The target is an archaeal ubiquitin-like domain-containing protein: MMHMQNQEENNMPTYTVTVADSTGDTQVQMTRPEIVATAAETKAWIFVDDRLVDASTLNDNQLNTADAIRLMPGLVGGQ

The starting antibody Fv, with its heavy chain (HC) and light chain (LC) each numbered sequentially: VH: QITLKESGPTLVKPTQTLTLTCTFSGFSLSTGGVSVSWIRQPPGKALEWLALIYFNGKTFNNPSLKSRLTVTKDTSKNQVVLTMTNMDPVDTATYYCARADGGFYLDYWGQGTLVTVSS VL: DIQMTQSPSSLSTSVGDRVTITCRASQGISSYLAWYQQKPGKAPKLLIYEASTLQSGVASRFSGSGSGTDFTFTISSLQPEDVATYFCQQYFSLRLTFGQGTKLEIK

Predicted starting complex, target first:
């Protein structure tokens, strides 16, 4: 009898995102909504394969095929 | 008052390594979102982006120049250093450093330094 | 790489004339485009970013428009100090690229 069953919870896909901060790059697993929310909270630019993506048009197809996903803070008030 | 200034040799022989220093004031490369780019312009030709260093130390290089480029920073001295190996006469250009604001339009530029590569 | 193509390559016109320069991207870049002025023997100076936003301290006779692939830079009334080469630059990609430039002269 086959023993199965690790039903993965049916969650939204997560992606490896490189988040830049003053200590360097940190890789974090995020869903697409988490990427958008984190970018808004930190005033970060979203880059997919070194290209800027508008948060309002970001979709899972872009993220699924990406080699690199980055959140890069913009100049936040030129501090 | 934000300023940047390039310094280094103005004459380099073919195959030698070029080292240029960008010294800046009025901002810190530790400020979130700030980057410094190196750009060159051969006489009478278009601008070519070479590389950048982001505030967190990450570097991005123009892939057309492969591994010839290295960019490092010294945040305490407000300096960024470009190293470019195996120089050739086609690399003769004015070299600029410039500040970018996360979005990577270049809002402040150095005056530039002409580097001539010749025997 | 995203190629930026400017037109015309050079332009000679009179003080007071309206000047129009175009820039076309090889693919869509949204509005992530900047315009620079480079006077002879000087470093480039940022005039416009985000296609149409004027940089602080830049004269109001300069303007920009467009999105996607087609962009326009305009000087509403040419002044003698505007003799320069003008460059567009995309920053949609981290691999920054510039247009080849438009040399503007006064007749």
């Amino acid at each position: 009898m086959m023993h199965m069953q690790n039903q993965e919870e049916n969650n939204m896909p997560t992606y490896t995102v490189t988040v830049a901060d003053s200590t360097g790059d940190t890789q974090v697993q995020m869903t697409r909504p988490e990427i958008v929310a984190t970018a808004a909270e930190t005033k970060a630019w979203i880059f997919v394969d070194d290209r800027l993506v508008d948060a309002s048009t970001l979709n899972d197809n872009q993220l699924n095929t990406a080699d690199a996903i980055r959140l890069m803070p913009g100049l936040v008030g030129g501090q | 008052q934000i300023t940047l200034k390039e310094s280094g040799p103005t004459l380099v022989k073919p195959t030698q390594t070029l080292t240029l220093t960008c010294t800046f004031s009025g901002f810190s490369l530790s400020t979130g979102g700030v980057s410094v780019s190196w750009i060159r312009q051969p006489p009478g030709k278009a601008l070519e982006w070479l590389a950048l260093i982001y505030f967190n130390g990450k570097t991005f290089n123009n892939p057309s120049l492969k591994s010839r480029l290295t960019v490092t920073k010294d945040t305490s001295k407000n300096q960024v250093v470009l190293t470019m190996t195996n120089m050739d006469p086609v690399d003769t250009a004015t070299y600029y450093c410039a500040r970018a604001d996360g979005g990577f339009y270049l809002d402040y530029w150095g005056q530039g330094t002409l580097v001539t590569v010749s025997s | 790489d995203i190629q930026m193509t400017q037109s015309p390559s050079s332009l000679s016109t009179s003080v007071g004339d309206r000047v129009t320069i175009t820039c076309r991207a090889s693919q869509g870049i949204s509005s992530y485009l900047a315009w620079y002025q480079q006077k002879p023997g000087k470093a480039p100076k940022l005039l416009i970013y985000e296609a149409s936003t004027l940089q602080s301290g830049v004269a109001s006779r300069f303007s920009g428009s467009g999105s996607g692939t087609d962009f326009t830079f305009t000087i509403s009334s040419l002044q003698p100090e505007d003799v320069a080469t003008y460059f567009c630059q995309q920053y949609f990609s981290l691999r920054l690229t510039f247009g080849q430039g438009t040399k503007l002269e006064i007749k």

Every structure and effect described here is a prediction, with no binding measurements behind it.

What happens with HC F55→M, replacing a ring that rests on target D21 and P73?

Predicted affinity is essentially unchanged, so the starting design remains the template, the running best on which each candidate is built. Methionine makes no lasting contact, which suggests that the ring contributes little at this stage.

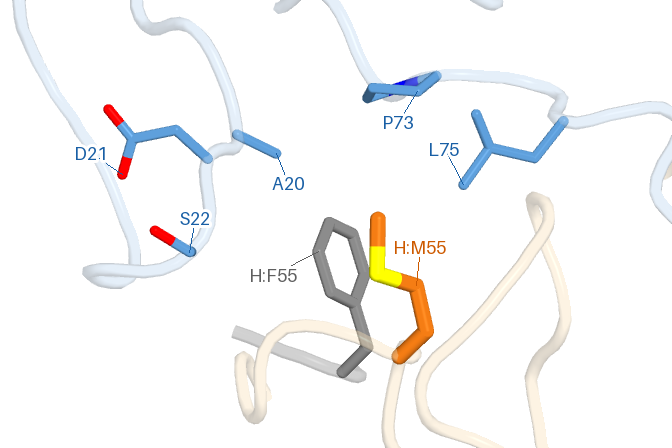
HC F55→M, with the old side chain in gray, the new one in orange and target residues including D21 and P73 in blue. Each close-up shows one of several predicted models, with close polar atoms joined by dashes; a bond that most other predictions lack is treated as absent in the text.

How does HC Y54→W + HC G102→S fare? Y54 lies against target A20, M72 and P73 and hydrogen-bonds to the P73 backbone, while G102 grazes target W45, G74 and L75.

The modelled interaction gets weaker, and the candidate cannot be placed reliably. Tryptophan may be unable to reproduce the tyrosine's fit, though the serine could also be responsible.

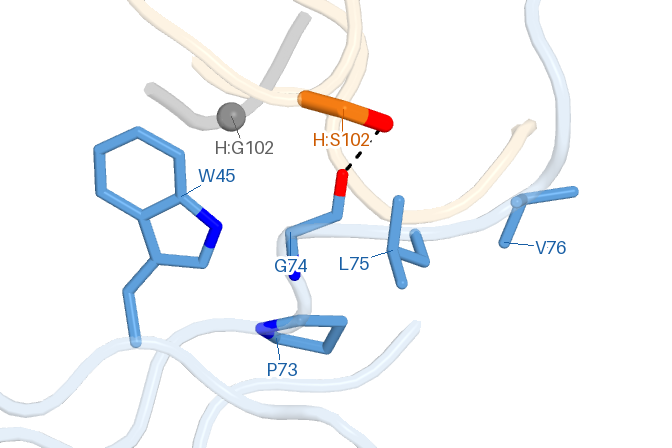
HC G102→S beside target W45, G74 and L75.

What about HC D101→T + LC F92→V? D101 sits against target L75, and F92 covers target R51 and L52, with a backbone hydrogen bond to L52.

Predicted affinity increases, and this candidate becomes the template. T101 still meets L75, V92 keeps the backbone bond without the ring's packing, and the LC G28 backbone gains a hydrogen bond to R51. An uncharged threonine plausibly suits a leucine neighbour better than aspartate does, but neither replacement is tested alone.

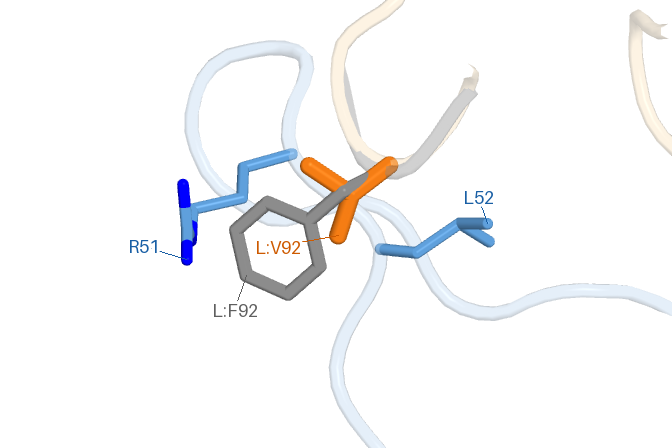
LC F92→V beside target R51 and L52.

What follows from HC F55→R + LC Y32→V, where F55 now touches target D21, S22 and P73, and Y32 leans on target W45 and L52?

Predicted affinity decreases sharply. No dependable structure emerges, so the cause is uncertain, but removing aromatic packing from both chains may cost too much.

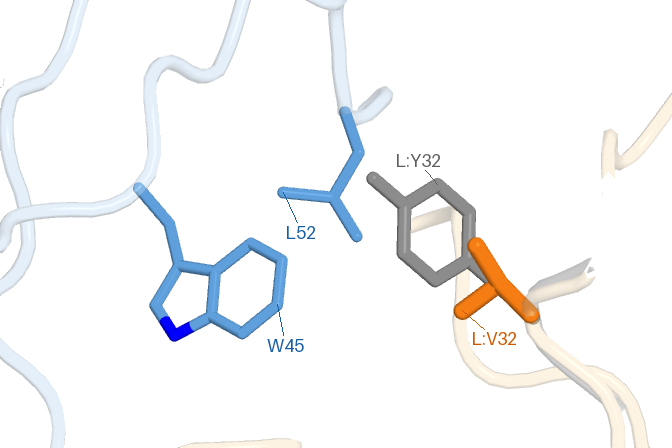
LC Y32→V laid onto the template's pose, near target W45 and L52.

What does HC Y54→F + LC V92→Y do, given that Y54 hydrogen-bonds to the backbone of target P73 and V92 to that of target L52?

The pair is predicted to impair binding severely, and the binding geometry is left unresolved. Phenylalanine lacks the hydroxyl needed for the P73 bond, and a bulky ring at LC 92 may add to the cost.

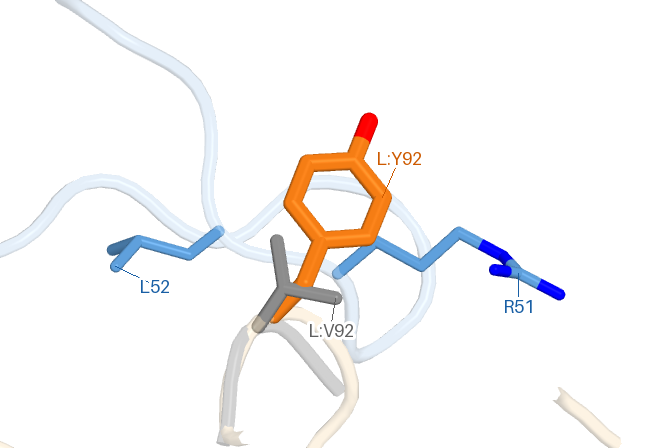
LC V92→Y with target R51 and L52.

How does the interface respond to HC G32→Y + HC F55→V? G32 only brushes target G74 and L75, whereas F55 lies on target D21, S22 and P73.

The modelled interaction gets weaker. The new tyrosine reaches P73 and hydrogen-bonds to the backbone of target T42, and HC F104 picks up target M72, but V55 has no stable partner. Losing the F55 ring probably outweighs the gains.

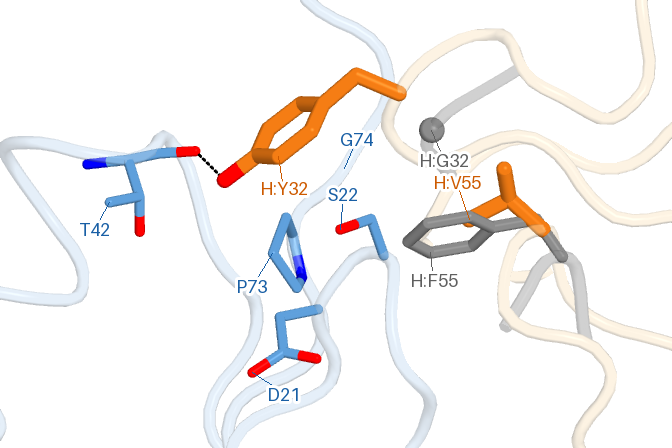
HC G32→Y + HC F55→V among target D21, S22, T42 and P73.

What comes of HC F60→G + LC S93→N, with F60 resting on target R70 and M72 and S93 just reaching target D50?

Predicted affinity decreases. N93 stays peripheral and G60 loses touch with the target. HC Y54 also loses its packing on target A20 and P73, and HC N56 its hydrogen bond to target G24, so the F60 ring may help seat the whole loop.

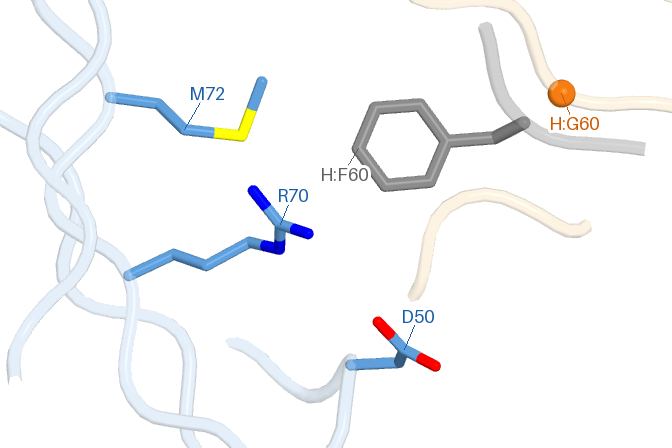
HC F60→G near target D50, R70 and M72.

Does HC T31→S + LC V92→T matter? T31 lightly touches target L75, and V92 pairs its backbone with that of target L52.

These replacements are predicted to impair binding. S31 makes no persistent contact, T92 keeps the backbone bond, and HC F104 gains target M72. Such small shifts do not clearly explain the result.

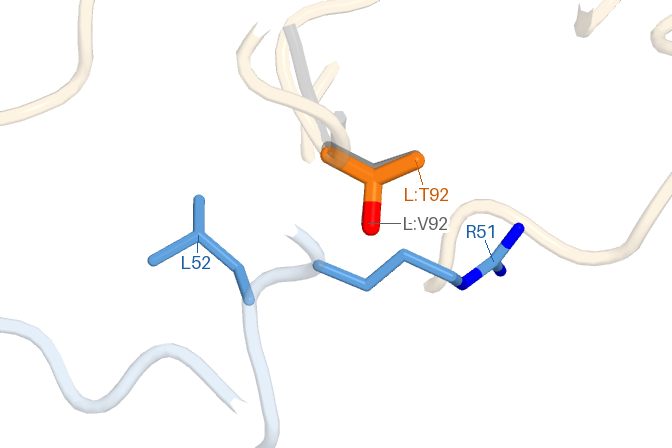
LC V92→T next to target R51 and L52.

What is the effect of HC F104→V + LC Y32→D, when F104 meets target F47 and Y32 meets target W45 and L52?

The modelled interaction gets much weaker, with no trustworthy arrangement of the complex. A smaller side chain and a carboxylate would presumably cover this hydrophobic patch poorly.

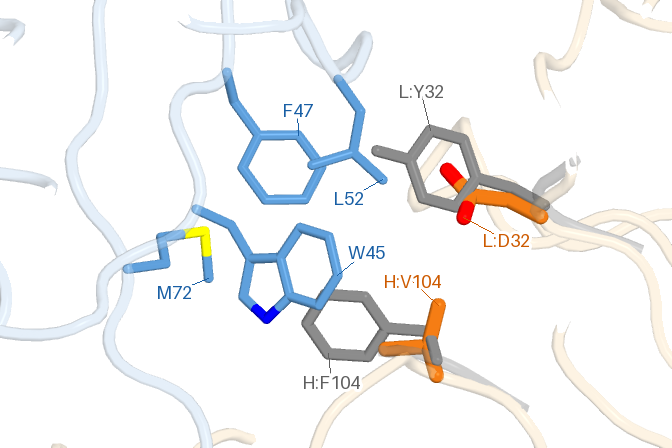
HC F104→V + LC Y32→D laid onto the template's pose, with target W45, F47 and L52.

And HC F55→L + LC Y32→W, which exchanges the rings facing target D21, S22 and P73 and target W45 and L52, respectively?

Predicted affinity decreases steeply, and the structure is too uncertain for contacts to be read. Both new residues are hydrophobic, so shape may be the difficulty at either site.

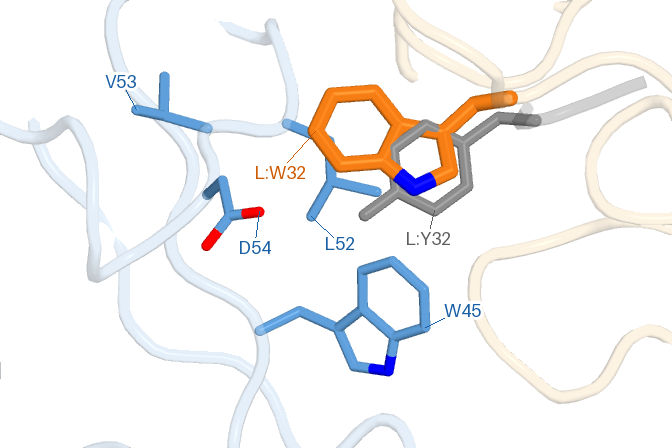
LC Y32→W near target W45, L52 and D54.

What does HC G32→I do alone, at a glycine that skims target G74 and L75?

It is predicted to improve binding and is carried into the template. Isoleucine settles against target P73, although HC T101 stops packing on L75. Nonpolar contact with the proline ring, added while HC F55 stays in place, is the likely benefit.

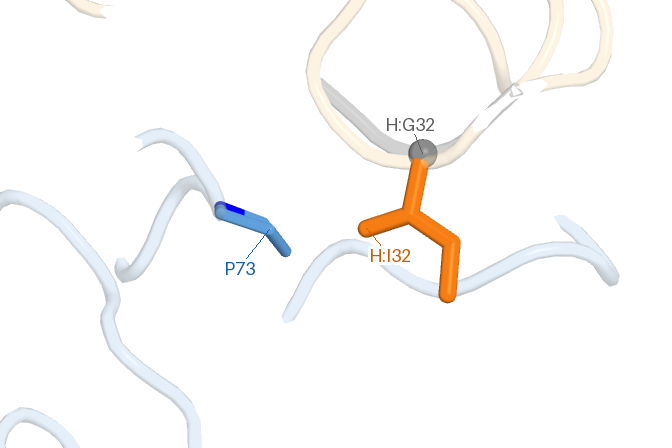
HC G32→I beside target P73.

How about HC G103→K + LC Y32→N? G103 scarcely reaches target W45, while Y32 lies on target W45 and L52 and now hydrogen-bonds to target D54.

The modelled interaction gets stronger, and both replacements join the template. K103 takes over W45 and L52, and N32 only grazes L52. HC T101 regains its packing on target L75, and LC V92 closes onto L52. Lysine's long hydrocarbon stem seems to substitute for the ring, perhaps using room the asparagine leaves, though their contributions cannot be separated.

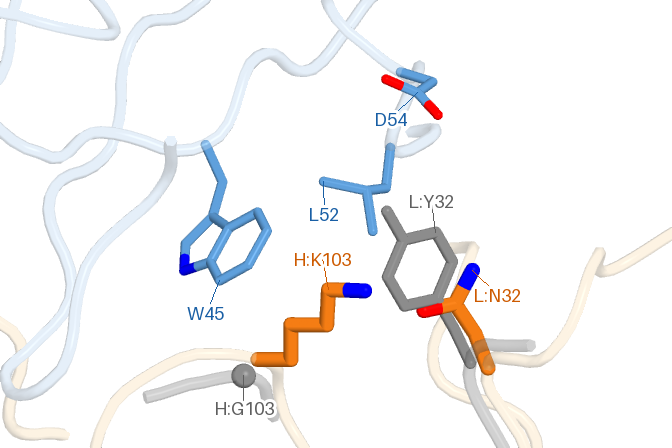
HC G103→K + LC Y32→N with target W45, L52 and D54.

What changes with LC S93→N on its own, at the fringe of target D50 and R51?

Predicted affinity holds about level, and the template is kept. N93 packs against R51, but LC Q27 loses its hydrogen bond to that arginine and LC V92 its packing on target L52. Gain and losses appear to cancel.

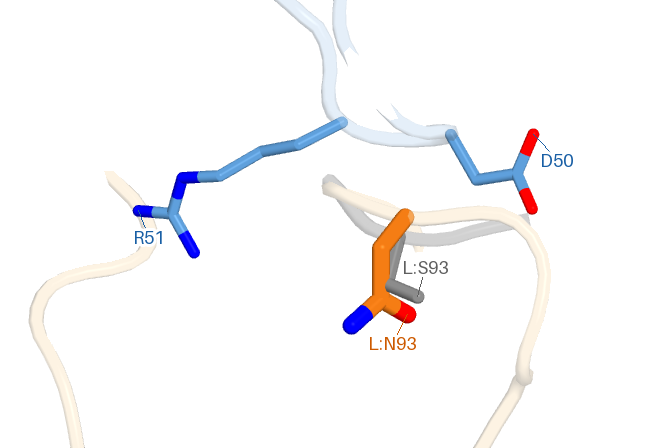
LC S93→N beside target D50 and R51.

Where does HC I32→Q + HC G33→H lead, with I32 seated on target P73 and G33 in faint contact with target P73, G74 and L75?

The candidate is predicted to impair binding. H33 hydrogen-bonds to the backbone of target G74 and V76 and packs against L75 and V76, and other heavy-chain contacts appear. However, Q32 leaves P73, HC F55 leaves target S22, and HC T101 loses its packing and backbone bond with L75. The new contacts are apparently worth less than those they displace.

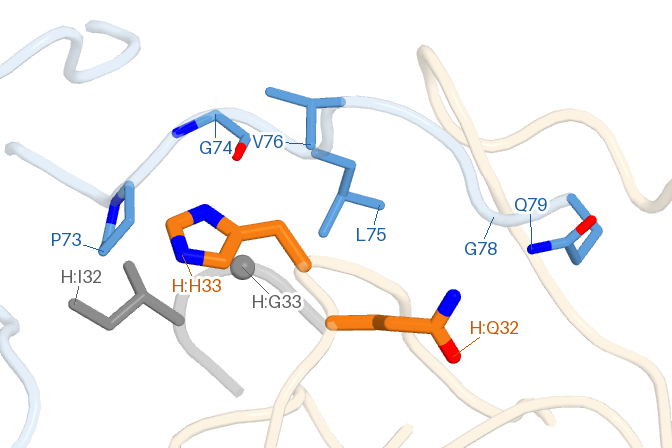
HC I32→Q + HC G33→H along target P73, G74, L75 and V76.

What results from LC V92→F + LC L94→W? V92 rests on target L52 and L94 on target F47 and D50, with backbone bonds to L52 and D50, respectively.

Predicted affinity decreases greatly. Both positions keep those contacts, F92 adds target R51, and LC S93 and LC R95 engage D50, while LC G28 loses its bond to R51. The contacts hardly account for so large a drop, though the bigger rings may strain the loop's fit.

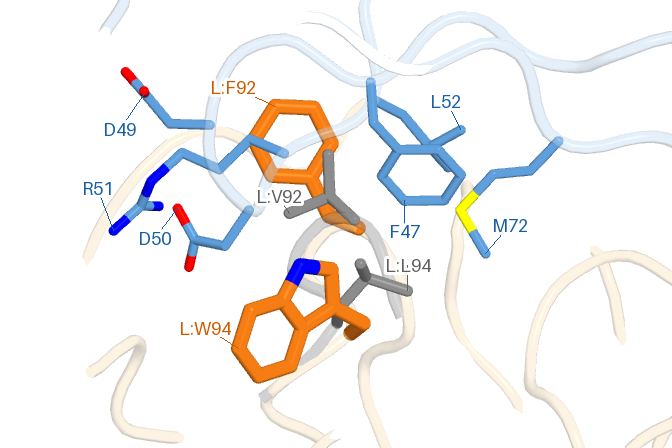
LC V92→F + LC L94→W with target F47, D50, R51 and L52.

How does HC F55→V behave by itself, replacing the ring on target D21, S22 and P73?

The modelled interaction gets weaker. Valine finds no steady contact, although HC I32 now reaches D21. The short, branched side chain probably cannot span this surface, consistent with the earlier candidate that carried it.

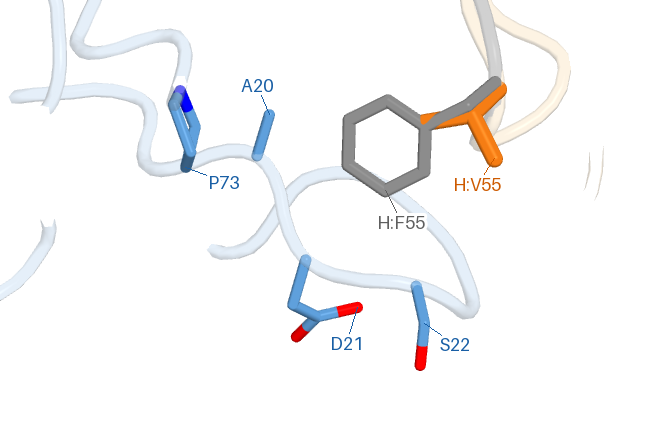
HC F55→V near target D21, S22 and P73.

What happens with LC G28→A + LC N32→F, where the G28 backbone bonds to target R51 and N32 brushes target L52?

Predicted affinity decreases. A28 keeps the bond and F32 packs against L52, but LC V92 no longer does. The ring may merely displace an existing contact, and a cost from the alanine cannot be excluded.

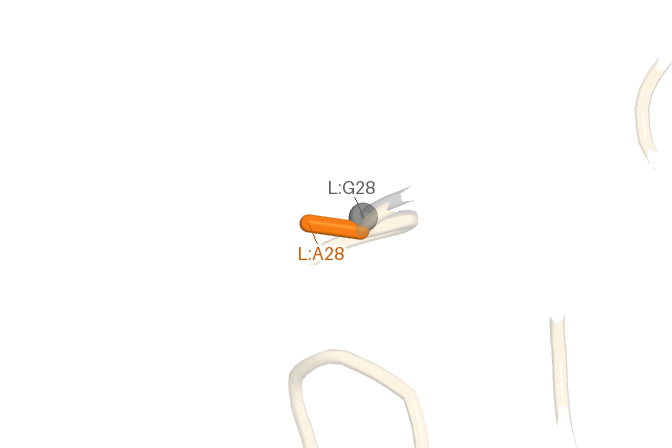
LC G28→A, with no target residue close enough to be drawn.

What does HC F60→Q + HC F104→Y bring, when F60 covers target R70 and M72, and F104 covers target F47 and M72?

It is predicted to impair binding greatly, and no reliable placement is found. Both replacements add polar groups around M72, which plausibly prefers nonpolar neighbours.

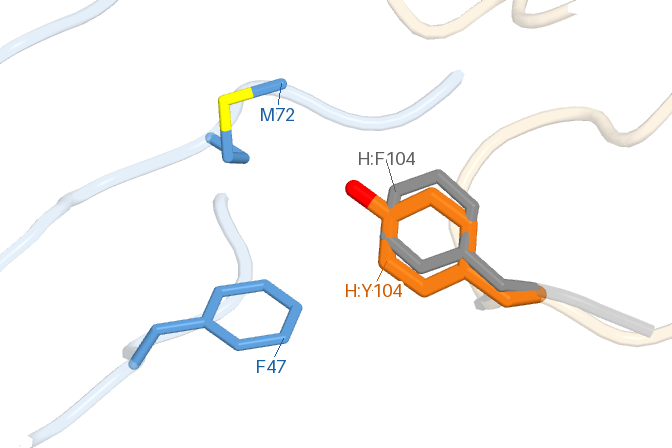
HC F104→Y beside target F47 and M72.

Which design is best overall?

It carries HC G32→I + HC D101→T + HC G103→K + LC Y32→N + LC F92→V, and its predicted binding is far stronger than that of the starting design.

Its sequence is: VH: QITLKESGPTLVKPTQTLTLTCTFSGFSLSTIGVSVSWIRQPPGKALEWLALIYFNGKTFNNPSLKSRLTVTKDTSKNQVVLTMTNMDPVDTATYYCARATGKFYLDYWGQGTLVTVSS VL: DIQMTQSPSSLSTSVGDRVTITCRASQGISSNLAWYQQKPGKAPKLLIYEASTLQSGVASRFSGSGSGTDFTFTISSLQPEDVATYFCQQYVSLRLTFGQGTKLEIK

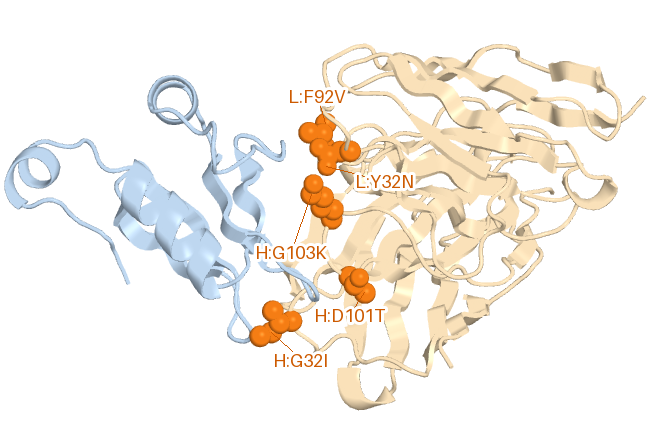
The final complex, with the target in pale blue, the binder in pale orange and side chains that differ from the start as orange spheres.

What does this target want from a binder?

The predictions favor well-fitted nonpolar cover for its exposed hydrophobic residues. Around target M72, P73 and F47, that means tyrosine at HC 54, phenylalanine at HC 55, 60 and 104, and isoleucine at HC 32. Target L75 is met by a small, uncharged threonine at HC 101, and target W45 and L52 by a long lysine at HC 103, paired with a compact asparagine at LC 32. Moderately sized aliphatic residues suit LC 92 and 94, whose backbones bond to target L52 and D50. Further hydrogen bonds link HC N56 to target G24 and D25, and LC Q27 and G28 to target R51.

The predictions disfavor valine at HC 55. On the less certain evidence of paired replacements, they also argue against changing HC Y54, shrinking or adding polarity to HC F60 and F104, putting large rings at LC 92 and 94, and gaining new contacts at the expense of established ones on target P73 and L75.